# Fitting a minibinder to a squalene cyclase domain protein

A tryptophan sits in a loop of the target, its broad indole ring next in sequence to a charged aspartate. The target is a bacterial squalene cyclase C-terminal domain-containing protein, possibly a single domain of it, and the binder is a 65-residue miniprotein with two helices. All structures and binding effects described here are predicted by computation, and none is measured.

Target sequence: MVRGDVASASLLGDAGTARGNTVWADAMAAIIADTSNDFYYGSDNDWRALNLGGAIRALVGTGYGRVYQDGVTAMLSDLISMIDADGSIGGWVQDTAYAVPAFNSVGRDSRAYANDLGRWLATQQTADGGWLEAGDEYPEVDGEALRALASTIGRHHMTGGFAYGQMGSHSWKHRANAPAVAFTG

Starting binder: MKTNEEKKAILRRRNKKYAEARERQLERIRALRASPDPDARELAEILEASARFLFAHPPLAGFEK

Structure prediction before any mutation:
Amino acid sequence: MVRGDVASASLLGDAGTARGNTVWADAMAAIIADTSNDFYYGSDNDWRALNLGGAIRALVGTGYGRVYQDGVTAMLSDLISMIDADGSIGGWVQDTAYAVPAFNSVGRDSRAYANDLGRWLATQQTADGGWLEAGDEYPEVDGEALRALASTIGRHHMTGGFAYGQMGSHSWKHRANAPAVAFTG
Amino acid sequence: MKTNEEKKAILRRRNKKYAEARERQLERIRALRASPDPDARELAEILEASARFLFAHPPLAGFEK
């Protein structure tokens, strides 16, 4: 399962730091760019959509997107095919939340997907500002949903992921709290 | 649209499949560490470092029965 690996790499992509980080970044990029890797992207992997979203964001955000352009293109096609008519990925907050920054990172033509996914996430936000997955609130999922909405509002600056990796939590909390209720696409 | 109980059943299956996938990845790491190829051994070290983080922080760590 690549969920933790891909989630970690996605956060590094948000921070823009892995390009300057040597052997680890090169090796992880090569591993996650291999779309034939059944551990991450096998058709029977229940975390496949989350892994695709995280991998796209990580590769593009760390500067490996051009190096692995064919892999990223294939991942985008697969991830698009998993979007339901309501704008979610399978009705899962977490899976949908990983996809939004991925589409925001790839360029103008993919932003409509990010907007639709982000709009669905906003409809799932509770009055307390968090999200429920299967009826329960998880801080992990709250953070991932907030990062997704922040990535749409500040596409040139992803405060949530960046603050987690580089600037500490102050900027992330301030930004994430303000924009979530105003997202309209 | 799935009910919360249907979603919880899926999460239990996801957790079970995660444990199985983790065991397969651990076996792959062990095989890479045993390889005579120094590039394979370096890859194993990188994957093992990431796996130490994953073992401490499983997906949806707060999800309990």
């Amino acid at each position: 399962m690549v969920r933790g690996d891909v989630a970690s790499a996605s956060l590094l992509g948000d921070a823009g730091t892995a390009r300057g980080n040597t052997v680890w970044a090169d090796a992880m990029a090569a591993i996650i760019a291999d779309t034939s890797n059944d551990f991450y992207y096998g058709s029977d992997n229940d975390w496949r959509a989350l892994n695709l979203g995280g991998a796209i964001r990580a590769l593009v955000g760390t500067g490996y997107g051009r190096v692995y352009q064919d892999g990223v293109t294939a991942m985008l096609s697969d991830l698009i095919s998993m979007i339901d008519a309501d704008g979610s990925i399978g009705g899962w907050v977490q899976d949908t939340a990983y996809a939004v920054p991925a589409f925001n990172s790839v360029g103008r033509d993919s932003r409509a997907y990010a907007n639709d996914l982000g709009r669905w996430l906003a409809t799932q936000q509770t009055a307390d500002g968090g999200w429920l997955e299967a009826g329960d609130e998880y801080p992990e999922v709250d953070g991932e949903a907030l990062r997704a909405l922040a990535s749409t509002i500040g596409r040139h600056h992803m405060t949530g992921g960046f603050a987690y990796g580089q600037m500490g939590s102050h900027s992330w909390k301030h930004r994430a709290n303000a924009p979530a209720v105003a997202f309209t696409g | 649209m799935k009910t919360n109980e249907e979603k919880k059943a899926i999460l239990r299956r996801r957790n079970k499949k995660y444990a199985e996938a983790r065991e397969r990845q651990l076996e792959r790491i062990r095989a890479l560490r045993a390889s005579p190829d120094p590039d394979a051994r370096e890859l194993a070290e990188i994957l093992e470092a990431s796996a130490r983080f994953l073992f401490a922080h499983p997906p949806l760590a707060g999800f309990e029965k």

Each round edits the parent sequence, meaning the best binder so far. The starting binder has no reliable placement on the target.

## Round 1: tyrosine 18 to phenylalanine, proline 59 to alanine, alanine 61 to phenylalanine

These edits are expected to hurt. They remove a hydroxyl from helix 1 and, in the binder's C-terminal loop, give up a rigid proline and add an aromatic ring. Neither version docks convincingly, so contacts cannot explain the result.

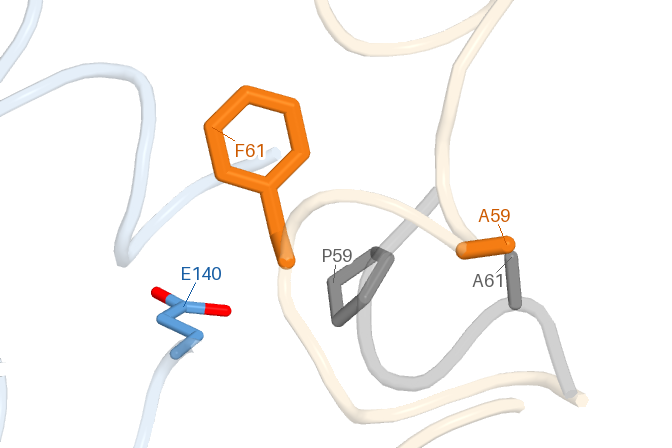
Alanine 61 to phenylalanine and proline 59 to alanine near target Glu140, with the old binder overlaid on the new pose (old side chains gray, new orange, target blue). In every panel, a dashed line is a polar contact in that particular model; the text counts only contacts that most of the models share.

## Round 2: lysine 7 to glutamine, arginine 13 to phenylalanine, glutamine 25 to arginine, proline 59 to lysine

The variant is a poorer predicted binder. Helix 1 loses net positive charge and the loop gains some, but the binding mode stays unresolved and no single edit can be blamed.

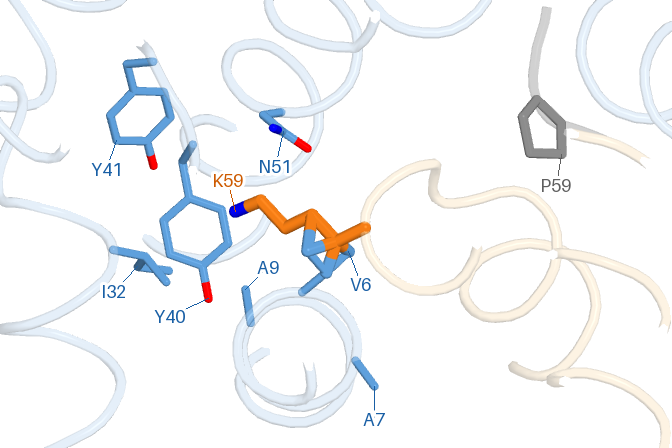
Proline 59 to lysine near target Ile32, Tyr40 and Tyr41, with the old binder overlaid on the new pose.

## Round 3: arginine 14 to valine

This edit is predicted to be deleterious. Valine lacks arginine's reach and charge and is less suited to a helix. Any of these could matter in helix 1, though there is no dependable pose to consult.

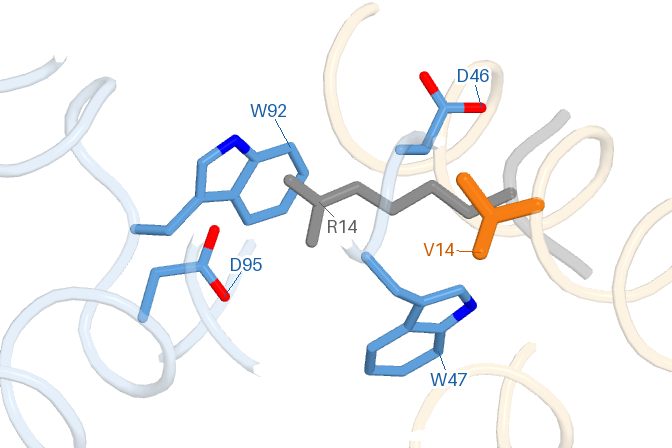
Arginine 14 to valine, with target Asp46, Trp47, Trp92 and Asp95.

## Round 4: lysine 7 to tyrosine, tyrosine 18 to phenylalanine, leucine 60 to asparagine

The result is expected to be a weaker binder. Helix 1 becomes more hydrophobic and the loop more polar, while the placement remains too uncertain to interpret.

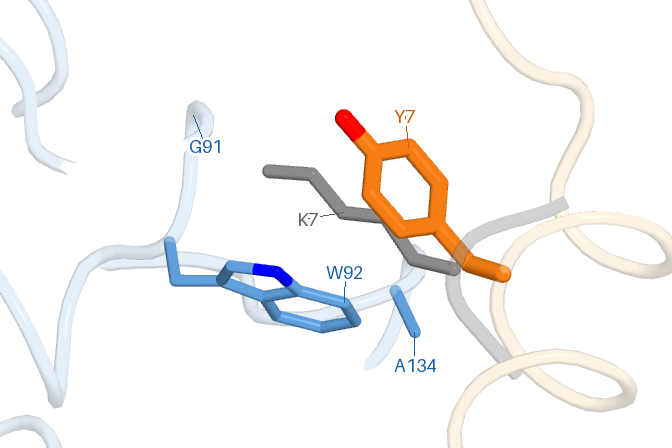
Lysine 7 to tyrosine, with target Gly91, Trp92 and Ala134.

## Round 5: arginine 14 to phenylalanine, leucine 60 to tryptophan

This pair is expected to hurt. Large rings in helix 1 and the loop yield no settled pose. Both hydrophobic replacements for Arg14 accompany setbacks, hinting that its charge is useful. The starting binder remains the parent sequence.

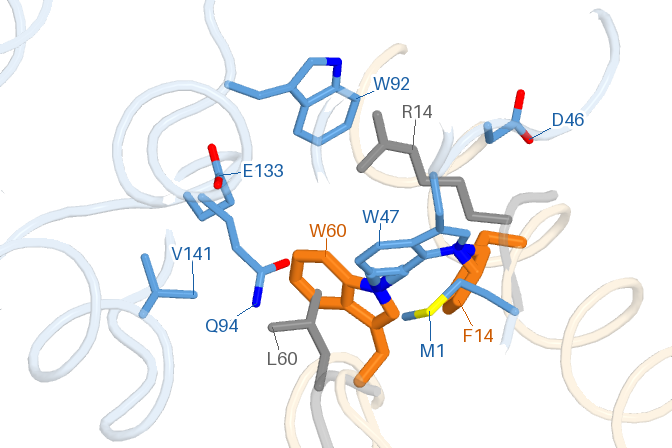
Arginine 14 to phenylalanine and leucine 60 to tryptophan, with target Trp47, Trp92, Gln94 and Val141.

## Round 6: arginine 13 to histidine, lysine 17 to arginine, glutamate 42 to proline

Together these edits are predicted to be beneficial, and all are carried forward. A credible pose now appears. On helix 1, His13 hydrogen-bonds to target Asp46, while Arg17 rests against target Asp44 and hydrogen-bonds to its backbone. Such donors suit an acidic loop. Pro42, in helix 2, makes no lasting contact but might influence the fold, so the credit cannot be divided.

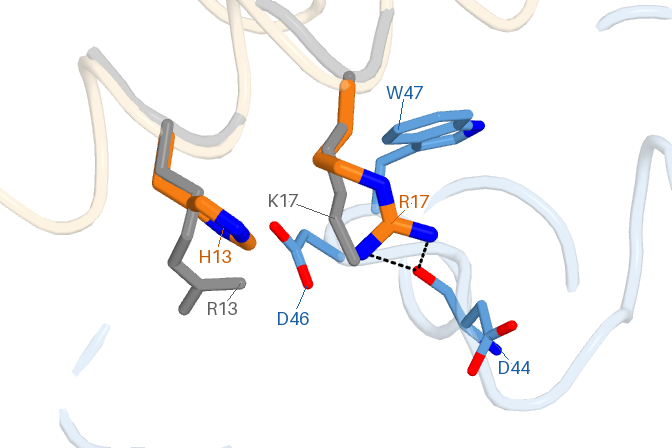
Lysine 17 to arginine and arginine 13 to histidine, with target Asp44, Asp46 and Trp47.

## Round 7: arginine 17 to lysine, leucine 54 to phenylalanine, proline 59 to valine

The combination is predicted to destabilize the complex greatly. In the parent sequence, Arg17 holds target Asp44, Leu54 in helix 2 has no consistent partner, and Pro59 lies against target Trp47 with a backbone hydrogen bond to target Gln94. The variant, which alters two contact points at once, cannot be placed reliably and is dropped.

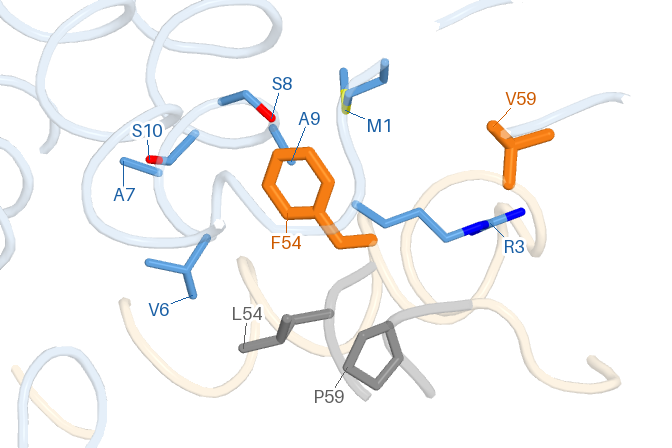
Leucine 54 to phenylalanine and proline 59 to valine, overlaid on the earlier pose near target Arg3, Val6 and Ser8.

## Round 8: asparagine 4 to glutamine, leucine 11 to asparagine, leucine 47 to isoleucine, alanine 49 to phenylalanine

This variant is a far poorer predicted binder and is also discarded. Beforehand, Asn4 meets target Ala134 and the Gly135 backbone, and Leu11 covers target Trp92. In helix 2, Leu47 only grazes target Ile31 and Tyr40, and Ala49 has no steady partner. Afterward, no clear pose survives. Polar asparagine is plausibly a poor match for the indole, although the other edits may contribute.

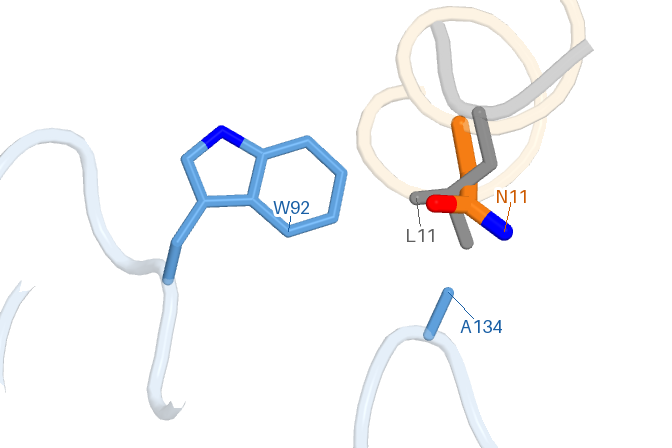
Leucine 11 to asparagine, with target Trp92 and Ala134.

## Round 9: arginine 17 to lysine, phenylalanine 53 to valine, leucine 54 to phenylalanine, alanine 61 to glutamate

These edits are expected to help and enter the parent sequence. Two previously idle positions on helix 2 engage: Val53 touches target Ser8, and Phe54 nestles against target Ile32, Tyr40 and Asn51, a largely hydrophobic setting for its ring. Position 17 trades target Asp44 for Trp47. Glu61 keeps the backbone hydrogen bond to target Glu140, despite bringing like charges together.

Lys17 and Phe54 also appear in round 7, so suspicion for that loss now falls on Val59.

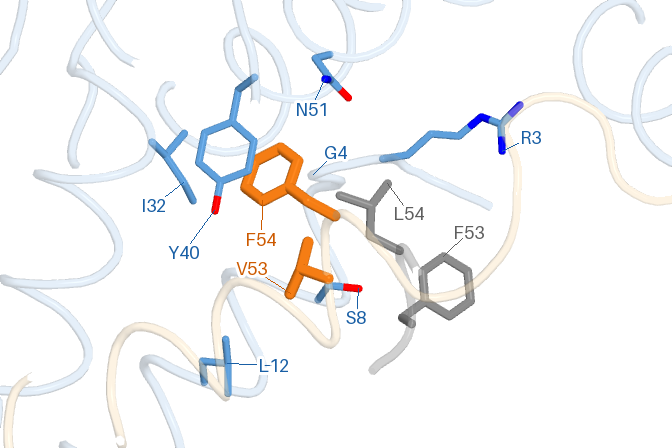
Leucine 54 to phenylalanine and phenylalanine 53 to valine, with target Ser8, Ile32, Tyr40 and Asn51.

## Round 10: histidine 57 to leucine

The edit is predicted to be strongly deleterious, so His57 stays. This loop residue merely brushes target Arg3 and Glu140, yet with leucine the docking becomes uncertain. Such light contacts do not explain the loss; histidine may support the loop's shape or better suit its charged surroundings.

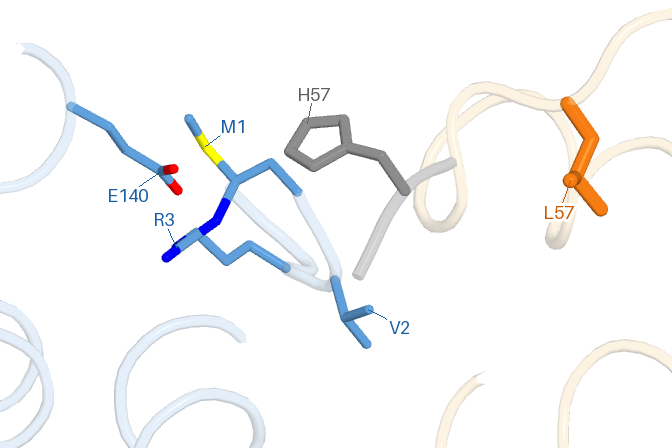
Histidine 57 to leucine, overlaid on the earlier pose near target Val2, Arg3 and Glu140.

## Round 11: isoleucine 46 to phenylalanine, proline 59 to valine

The variant is expected to be a much weaker binder and is set aside. Ile46 in helix 2 fits against target Ala27 and Ile31, whereas the bulkier Phe46 finds no stable contact. Val59 gives up target Trp47 and Gln94 and just skims Glu140. The binder shifts, separating Ser50 from target Met28 and Tyr40, and Phe54 from Tyr40. Every variant lacking Pro59 fares worse, suggesting that its ring organizes the loop, though it is never changed alone.

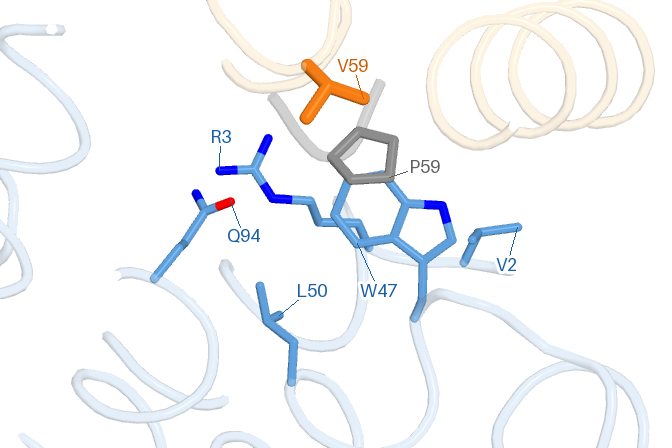
Proline 59 to valine, with target Trp47, Leu50 and Gln94.

## Round 12: glutamine 25 to glutamate, serine 50 to valine

This pair is predicted to stabilize the complex and is kept. Position 25 in helix 1 contacts target Phe39 either way. In helix 2, Val50 sacrifices serine's hydrogen bond to target Tyr40 but packs against Met28, Ile31 and Tyr40, probably a better match for this nonpolar patch.

Elsewhere, binder Ala21, Ile46 and Phe54 gain contact with target Trp47, Met28 and Tyr41, respectively. Binder Arg14 and Phe63 lose their packing against target Trp92 and Tyr138.

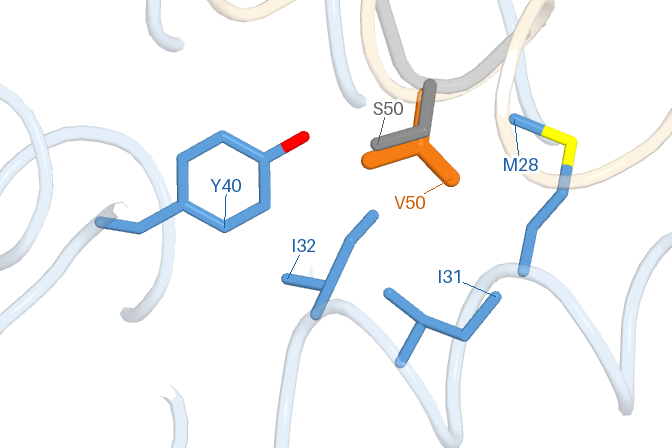
Serine 50 to valine, with target Met28, Ile31, Ile32 and Tyr40.

## Round 13: phenylalanine 63 to isoleucine

This edit gives a better predicted binder and is carried forward. In the loop, Phe63 scarcely reaches target Tyr138, while Ile63 settles against it. Neighboring Gly62 gains a backbone hydrogen bond to target Glu140, although binder Asn4 and Lys7 lose theirs to the backbones of target Gly135 and Gly91. The smaller side chain apparently lets the loop seat better.

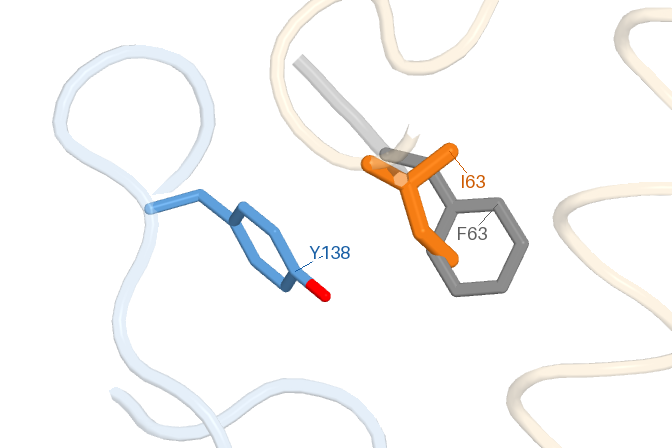
Phenylalanine 63 to isoleucine, with target Tyr138.

## Round 14: lysine 17 to leucine, glutamate 45 to tryptophan, valine 53 to asparagine, glutamate 61 to asparagine

These edits are expected to hurt badly, and none is kept. By now Lys17 forms a salt bridge with target Asp46 and hydrogen-bonds to the Asp44 backbone. Leucine can do neither and leans on target Trp47. Val53 packs against target Ser8 and Leu11, whereas Asn53 hardly meets Ser8. Positions 45 and 61 retain their partners, target Trp24 and Glu140.

Binder Leu47 and His57 gain packing, but Ala49 loses target Trp24 and Met28, and Phe54 loses Tyr41. The missing salt bridge and loosened helix 2 are both plausible causes.

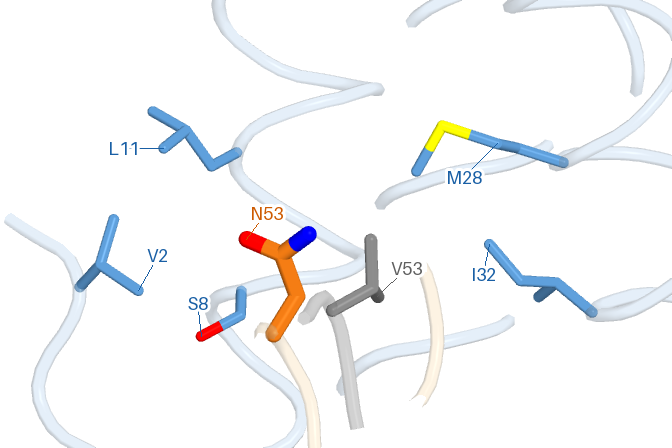
Valine 53 to asparagine, with target Ser8, Leu11 and Met28.

## Round 15: leucine 11 to tyrosine, tyrosine 18 to phenylalanine, alanine 21 to leucine, valine 50 to methionine

The set is predicted to destabilize the complex severely and is rejected. All four original residues meet target aromatics: Leu11 at Trp92, Tyr18 at Trp47, Ala21 at Phe39 and Trp47, and Val50 at Tyr40. Three edits add bulk, so crowding may explain why the variant has no trustworthy pose.

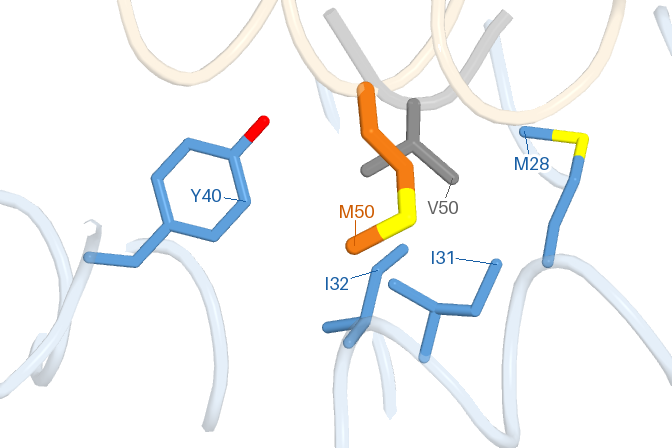
Valine 50 to methionine, overlaid on the earlier pose near target Met28, Ile31 and Tyr40.

## The resulting design

The best design comes from round 13 and combines the edits of rounds 6, 9, 12 and 13, with position 17 back at lysine. It is a far better predicted binder than the start, with a confidently modelled interface.

Final binder: MKTNEEKKAILRHRNKKYAEARERELERIRALRASPDPDARPLAEILEAVARVFFAHPPLEGIEK

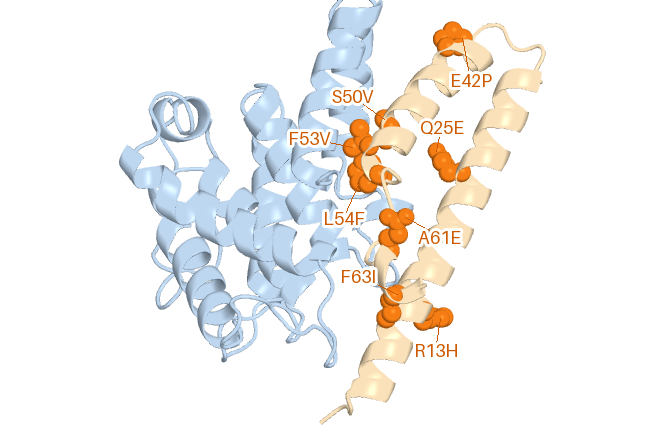
The whole final complex, with the target pale blue, the binder pale orange and side chains that differ from the start as orange spheres.

## What this target wants

On helix 1, the predictions favor positive charges facing target aspartates: Lys8 with Asp136, Arg14 with Asp95 and Lys17 with Asp46. Among these, binder Ile10 and Leu11 cover target Trp92, while Tyr18 and a small Ala21 meet target Trp47.

On helix 2, they favor compact hydrophobic residues at 46, 49 and 50 against the target helix bearing Trp24, Met28 and Ile31. Valine at 53 suits target Ser8 and Leu11, and an aromatic at 54 suits target Ile32, Tyr40 and Tyr41.

In the binder's loop, they favor keeping His57 and Pro59, backbone hydrogen bonds from 61 and 62 to target Glu140, and isoleucine at 63 against target Tyr138.

The predictions most directly disfavor valine at 14 and leucine at 57. Less certainly, since the edits come in groups, they disfavor replacing Pro59, removing the charge at 17, placing polar residues at 11 or 53, and adding bulk at 21, 46, 49 or 50.